# Fitting a minibinder to 8-oxo-dGTP diphosphatase

This site on 8-oxo-dGTP diphosphatase from Desulfonatronovibrio posed a problem of mixed chemistry. Tryptophans and aliphatic side chains, which favor burial, lay beside acidic and polar groups, which need water or a partner. All structures and binding outcomes described here were predicted by computation, not measured.

Target sequence: MEWIKVAAGIVVKESLVLIVKRPPGKTLAGFWEFPGGKAEPGESVENALKRELQEEISIKPVDFWLWTSIKKSYDHINAHVHFFIVNSFEGQVHSREKQELIWIHPADINEKDFLPADREILKKVVHIL

Starting 63-residue binder: MTLDELVAEAEKHDPEEQLEMMRRFYRENKDEDPRLARRVRRHIFRFFSRNGGSFDEFLEFLQ

Structure prediction before any mutation:
């Protein structure tokens, strides 16, 4: 069974975290998630994080580190998601892909609206903000 | 003392002492300067993340 490498960024500013809404036409459209995406062939998850954050929201991570990873399966897709803490960044957050973006404290997120597989990560994030 | 100054001083010590210095600073400041304390807490969390510490161990450390 082959696992697709995915990078996700927990982008922090003060006591808030950045979340994005999955666009129409994608699997689980309408759920909120951390920004990120699939690594390309031959691309490290760290480089995928940097590329995806620049492409989606126009930022360059500066002080960031790998925290943890989870393996999840749905619709015959196997994803190994690597969560990075992004403690600082350059640039102004701006949606480049017309996604809804919000800065929010994790306690204010209705968990039913957050991507199901990532809810355990979300619960832990409140303790590091 | 600023976070940068704390980090610079802590880096002169071994990893165990660094972590204890940061925890002391967090505890001394969490009520007086919560914004600074949160930044220190994330620095401690980075230390645990990089050294294979569990999330539960991180939480217990900060009690």
């Amino acid at each position: 069974m082959e696992w697709i490498k995915v990078a996700a960024g927990i982008v922090v500013k003060e006591s808030l975290v950045l979340i994005v809404k999955r666009p129409p036409g994608k699997t689980l459209a309408g759920f909120w998630e951390f920004p990120g995406g699939k690594a390309e062939p031959g691309e490290s998850v760290e480089n995928a994080l940097k590329r995806e954050l620049q492409e989606e929201i126009s930022i360059k991570p500066v002080d960031f580190w790998l925290w943890t990873s989870i393996k999840k399966s749905y619709d015959h897709i196997n994803a190994h998601v690597h969560f990075f803490i992004v403690n600082s960044f350059e640039g102004q957050v701006h949606s480049r892909e017309k996604q809804e973006l919000i800065w929010i404290h994790p306690a204010d997120i209705n968990e039913k609206d957050f991507l199901p597989a990532d809810r355990e990560i979300l619960k832990k994030v409140v303790h590091i903000l | 003392m600023t976070l940068d100054e704390l980090v610079a001083e802590a880096e002169k010590h071994d990893p165990e002492e660094q972590l204890e210095m940061m925890r002391r600073f967090y505890r001394e400041n969490k009520d007086e300067d919560p914004r600074l304390a949160r930044r220190v807490r994330r620095h401690i969390f980075r230390f645990f993340s990089r050294n294979g510490g569990s999330f539960d161990e991180f939480l217990e450390f900060l009690q």

The binder met the site through its third and fourth helices. Each mutant was made from, and compared with, the best design so far, called the incumbent.

## The target's C-terminus and the binder's first helix

The first substitution was R to K at position 41, where the binder's arginine hydrogen-bonded to the backbone of target H127 and L129. It was expected to raise affinity, and the mutant became the incumbent. Lysine kept those bonds and also rested against target I128, while binder R38 and R42 gained contacts, suggesting a closer local fit.

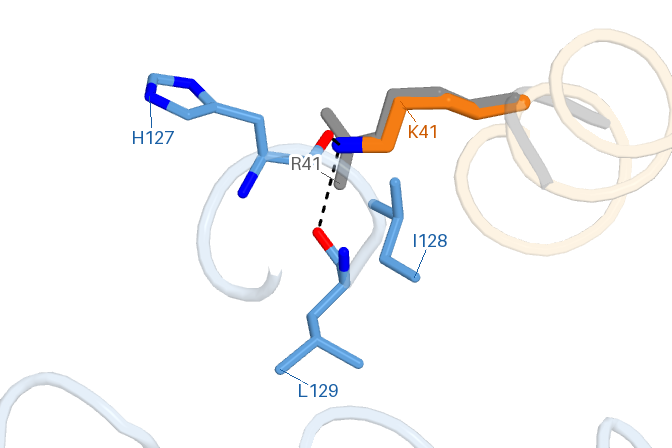
R to K at position 41, with the old side chain gray, the new one orange, and target H127, I128 and L129 blue. Here and below, any dashes link polar atoms that lie close in one sampled model; the text goes by what most predictions agree on, which may be fewer bonds.

L to I at position 6 altered a first-helix residue with no lasting target contact. Predicted engagement persisted about unchanged, and the incumbent stayed. Isoleucine made no steady contact either, which probably explained the indifference.

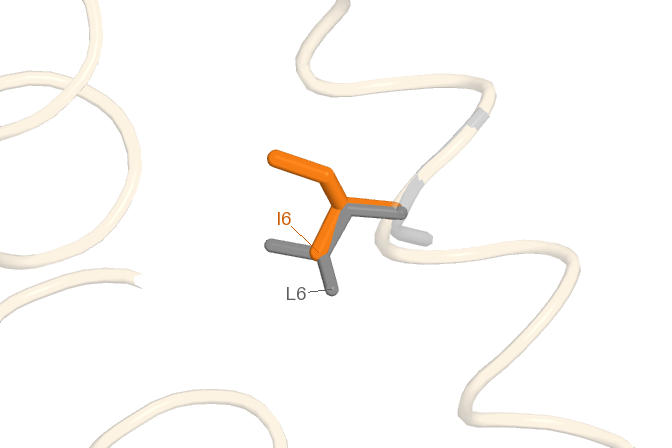
L to I at position 6, with no target residue near enough to draw.

## The tryptophan patch and its neighbors

F to Y at positions 45 and 55 changed two binder rings that touched target W67. F45 also met target I85 and I128, and F55 met K124 and H127. With these substitutions, modelled binding weakened sharply, and no reliable bound arrangement emerged. Burying a hydroxyl may have been costly at either position.

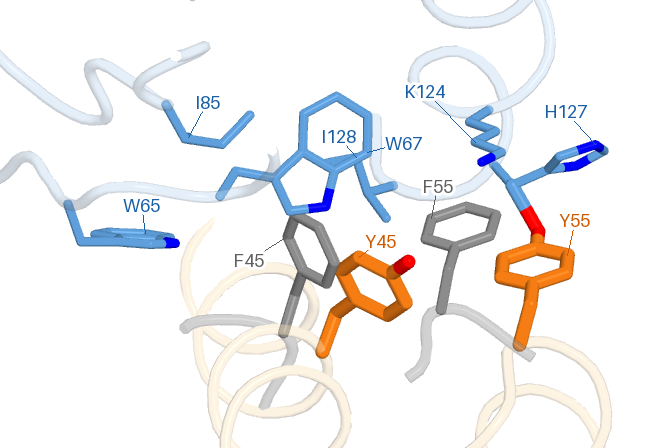
F to Y at positions 45 and 55, among target W65, W67, I85, K124, H127 and I128.

The next mutant combined R to Y at position 38, R to K at 42 and S to T at 49. R38 had formed a salt bridge with target E14, R42 had hydrogen-bonded to target N87 and the backbone of E14 and I128, and S49 had bonded to target W65. The computed verdict was greatly reduced binding. The binder could not be placed with confidence, perhaps because polar links were disturbed without compensation.

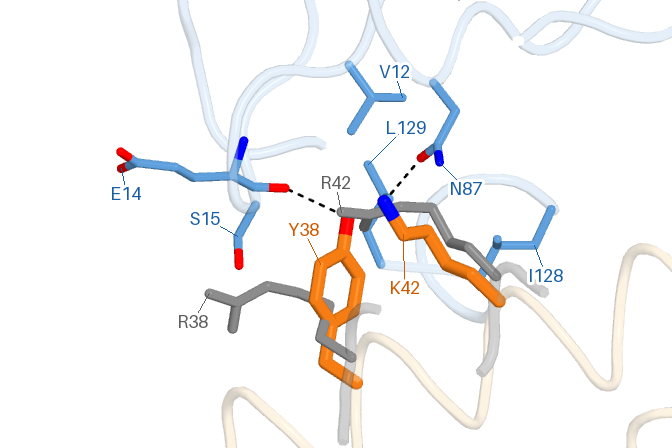
R to Y at position 38 and R to K at 42, near target V12, E14, S15 and N87.

R to I at position 42, F to L at 45 and S to V at 49 replaced the same hydrogen-bonding R42 and S49, along with the ring lying on target W67, I85 and I128. The combination was expected to raise affinity and was carried forward. I42 touched target L129, L45 lay against W65, W67 and I128, and V49 met W65. Nonpolar packing plausibly outweighed the lost hydrogen bonds, though no substitution could be credited alone.

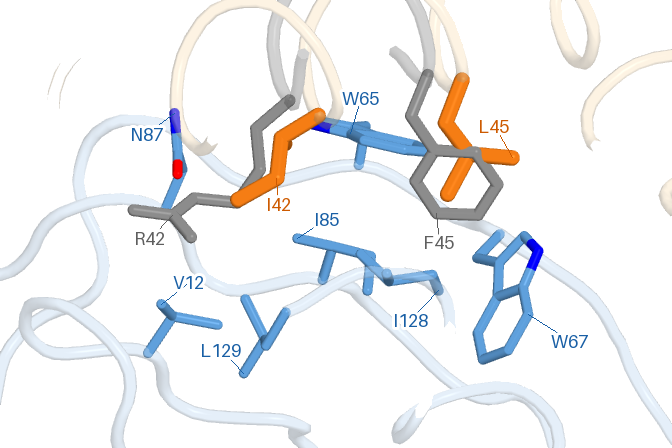
R to I at position 42 and F to L at 45, near target W65, W67, I128 and L129.

R to F at position 35, I to T at 42 and F to R at 55 came together. R35 had only grazed target E14, I42 had touched L129, and F55 had nestled among W67, K124, H127 and I128. Predicted engagement waned steeply, leaving no trustworthy model of the complex. One possible cause was a positive charge entering a largely nonpolar niche beside target K124.

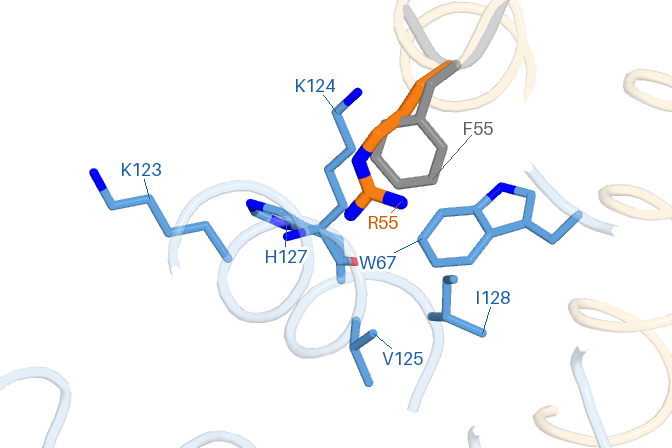
F to R at position 55, overlaid on the earlier design's pose near target W67, K124, H127 and I128.

F to W at position 55 changed the occupant of that niche, while L to N at 59 replaced a leucine resting on target H127. With this pair, modelled binding weakened greatly. W55 kept the same partners and N59 hydrogen-bonded to H127, but binder R38 lost its salt bridge to target E14. The larger ring may have nudged the binder, or the hydrogen bond may have poorly repaid the lost leucine packing.

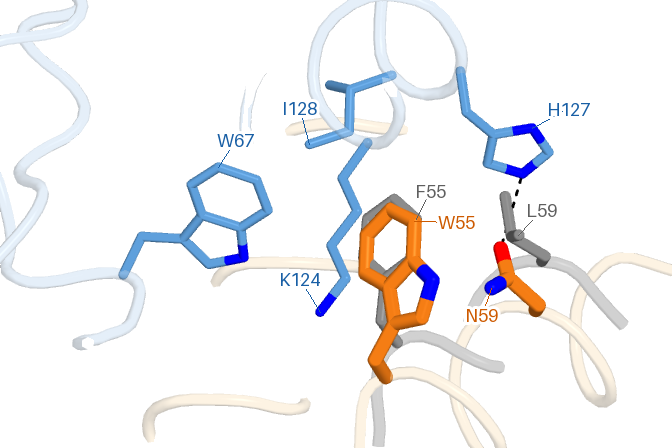
F to W at position 55 and L to N at 59, with target W67, K124, H127 and I128.

## The loop around target E14

R to L at position 35 and R to I at 38 removed two binder arginines. The first had skimmed target E14, while the second had paired with its charge and touched S15 and L129. The predicted verdict was improved binding, making this the incumbent. L35 settled against target E14, I38 met S15 and L129, and binder K41 regained target I128. The salt bridge was apparently dispensable, perhaps because exposed ion pairs gain little in water.

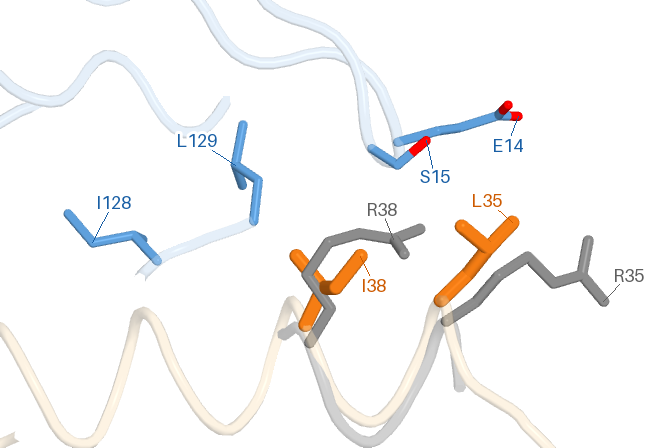
R to L at position 35 and R to I at 38, near target E14, S15 and L129.

L to E at position 35 and I to L at 38 revisited those loop contacts, joined by R to Y at 46, whose arginine paired with target D63 and leaned on W65. The set was expected to lower affinity. All three new residues kept their packing partners, but the D63 salt bridge vanished. That loss, or repulsion between binder E35 and target E14, could have been responsible.

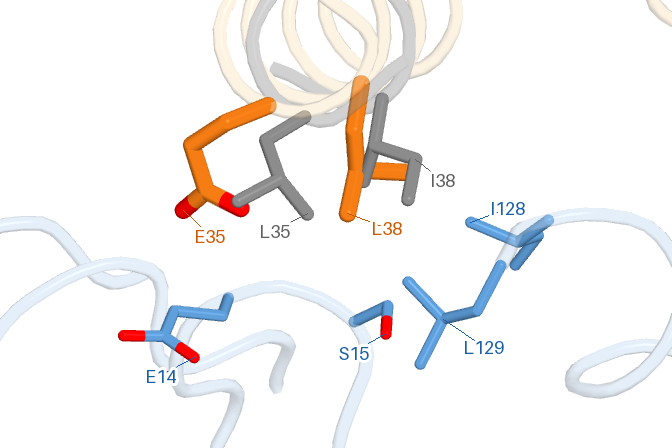
L to E at position 35 and I to L at 38, near target E14, S15 and L129.

## The strand around target D63

L to F at position 45 and R to Q at 46 changed the leucine on target W65, W67 and I128 and the arginine paired with D63. Computed engagement waned markedly. The binder shifted, with F45 meeting target W67, T68 and I128, and Q46 bonding to the backbone of L66 and W67. Binder L35, I38 and V49 lost contacts. Since earlier incumbents had accommodated F45, the missing salt bridge or the ring's altered surroundings seemed likelier causes than phenylalanine itself.

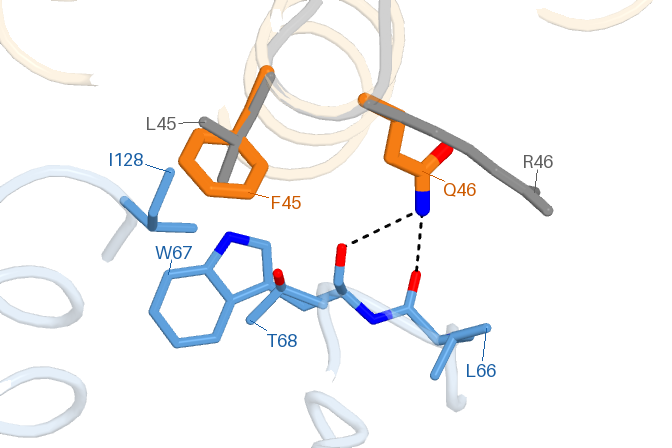
L to F at position 45 and R to Q at 46, with the old binder overlaid on the new pose near target L66, W67, T68 and I128.

D to K at position 31, H to E at 43 and F to V at 47 involved binder residues without persistent target contacts. With these, predicted binding improved, and all three were kept. Only E43 reached the target, hydrogen-bonding to N87 while sitting close to the like charge of D63. These opposing effects did not clearly explain the gain.

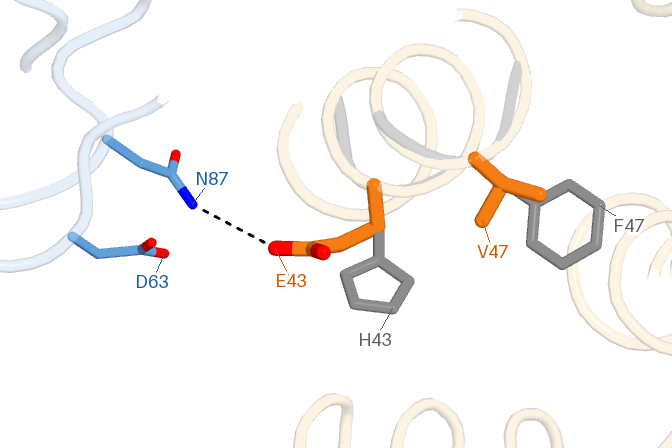
H to E at position 43 and F to V at 47, with target D63 and N87.

R to L at position 46 changed only the arginine that met target D63 and W65. The modelled verdict was reduced binding. Leucine still touched W65 but could not pair with D63, and binder E43 and V49 lost their contacts with target N87 and W65, respectively. The salt bridge probably helped seat this stretch of helix.

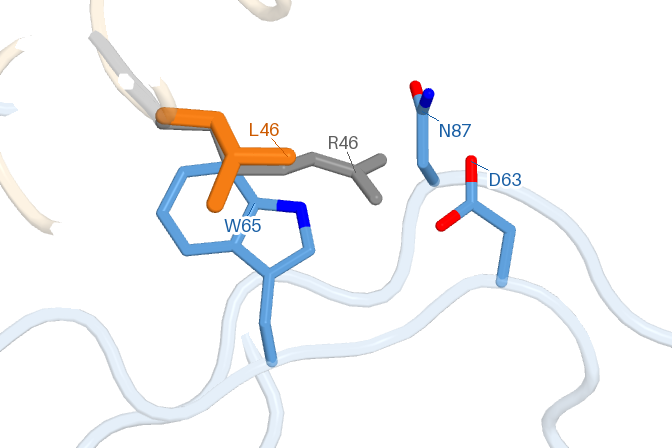
R to L at position 46, beside target D63, W65 and N87.

## A binder loop and the helical binding face

D to G at position 14 fell in a binder loop that made no regular contact with the target. It was expected to leave affinity essentially intact, and the incumbent remained. Glycine found no partner either, and the loop presumably tolerated its flexibility.

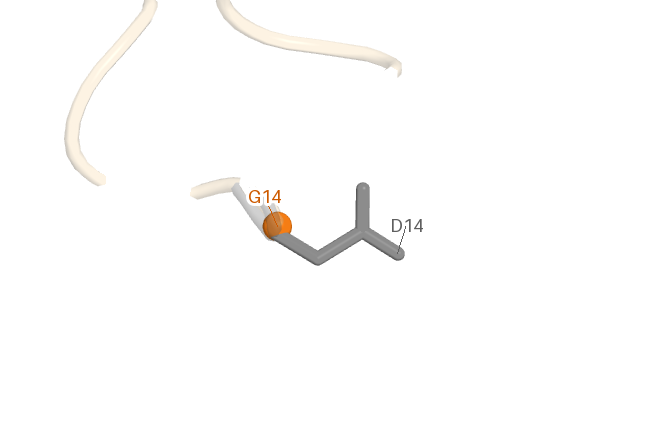
D to G at binder position 14, with no target residue close enough to show.

Another mutant carried L to F at position 45, R to S at 46 and F to D at 55. L45 and F55 had both covered target W67 and I128, and R46 had paired with D63. Predicted engagement fell steeply, with no dependable placement. Losing the salt bridge while putting a carboxylate against nonpolar surface was a plausible cause.

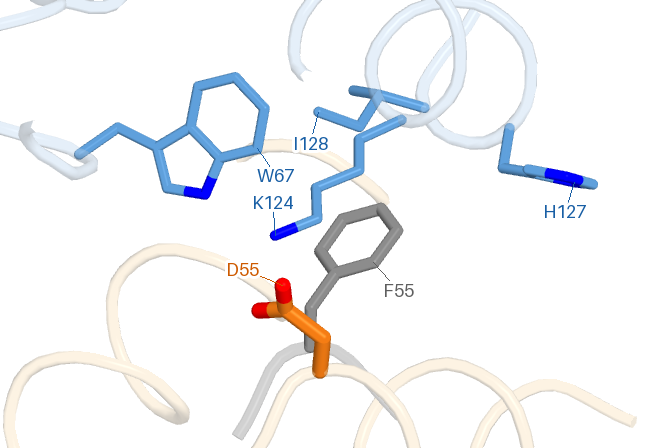
F to D at position 55, overlaid on the earlier design's pose near target W67, K124, H127 and I128.

L to F at position 35, L to P at 45 and F to I at 58 followed. L35 had touched target E14, L45 had spanned the tryptophans, and F58 had brushed I128. With this trio, modelled binding weakened severely, and the binder's position became uncertain. Proline, lacking a backbone amide hydrogen, may have disrupted the third helix, though its effect was not isolated.

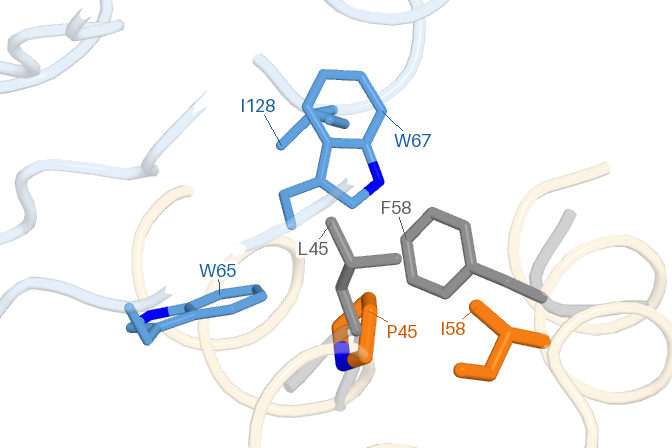
L to P at position 45 and F to I at 58, overlaid on the earlier design's pose near target W65, W67 and I128.

L to F at position 35, I to L at 38 and F to V at 58 altered residues that touched target E14, S15 and, faintly, I128, respectively. The computed verdict was much poorer binding, without a credible complex. Those modest contacts did not explain so large a drop, although F58 might have supported the binder's own fold.

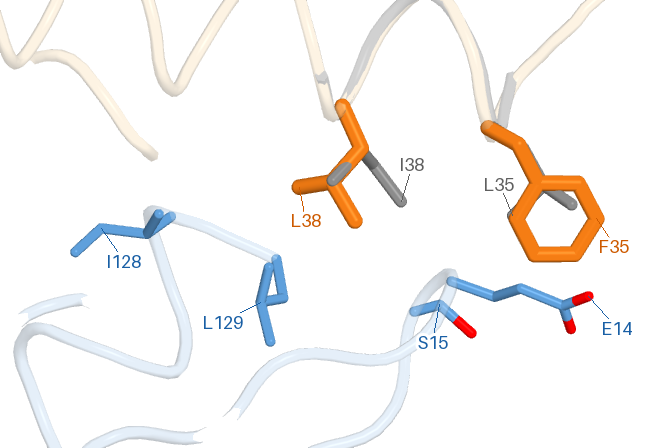
L to F at position 35 and I to L at 38, overlaid on the earlier design's pose near target E14, S15 and L129.

I to E at position 42 replaced a side chain in light contact with target V12, W65, I85, N87, I128 and L129. It was expected to lower affinity drastically, and no convincing bound structure resulted. A carboxylate probably could not shed its water in this mostly nonpolar hollow without a penalty, whereas the original, longer arginine had reached hydrogen-bond partners.

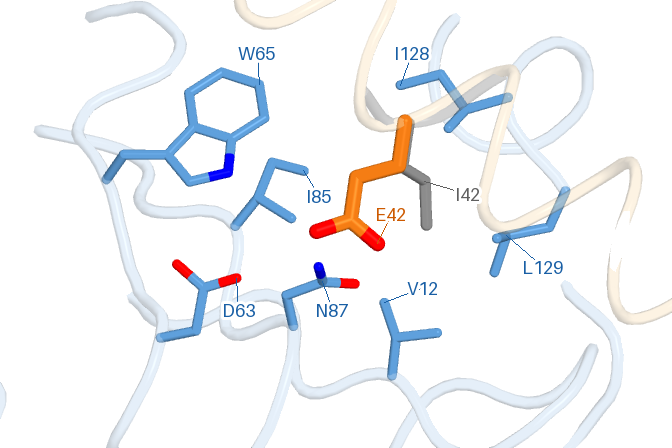
I to E at position 42, overlaid on the earlier design's pose among target V12, W65, I85, N87, I128 and L129.

## The whole interface

The best design was the incumbent completed by K31, E43 and V47, which also carried L35, I38, K41, I42, L45 and V49. Its predicted binding was far better than that of the starting design, and its interface was modelled with confidence.

Final sequence: MTLDELVAEAEKHDPEEQLEMMRRFYRENKKEDPLLAIRVKIEILRVFVRNGGSFDEFLEFLQ

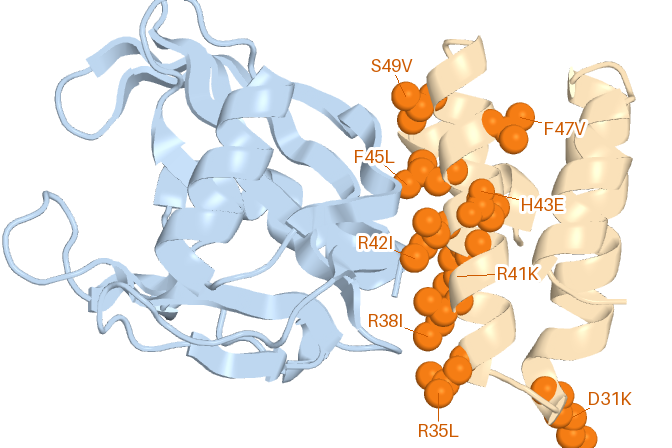
The final complex, with the target pale blue, the binder pale orange, and side chains differing from the start as orange spheres.

The predictions favored an aliphatic face on the binder's third helix, with L35 and I38 at the target's E14–S15 loop, I42 over the hollow, and L45 and V49 on the tryptophans. On the fourth helix, they favored keeping F55 and L59 against target H127. Most of these preferences came from grouped substitutions and were less certain individually. Among polar residues, the models preferred K41 for the target's C-terminal backbone and R46 for target D63, and accepted E43 beside target N87.

The clearest things to avoid, by prediction, were an acid at binder position 42 and loss of the arginine at 46. Mutants with a polar or bulkier residue at 55, proline at 45, or phenylalanine at 35 together with a smaller residue at 58 were also strongly disfavored, though always alongside other changes.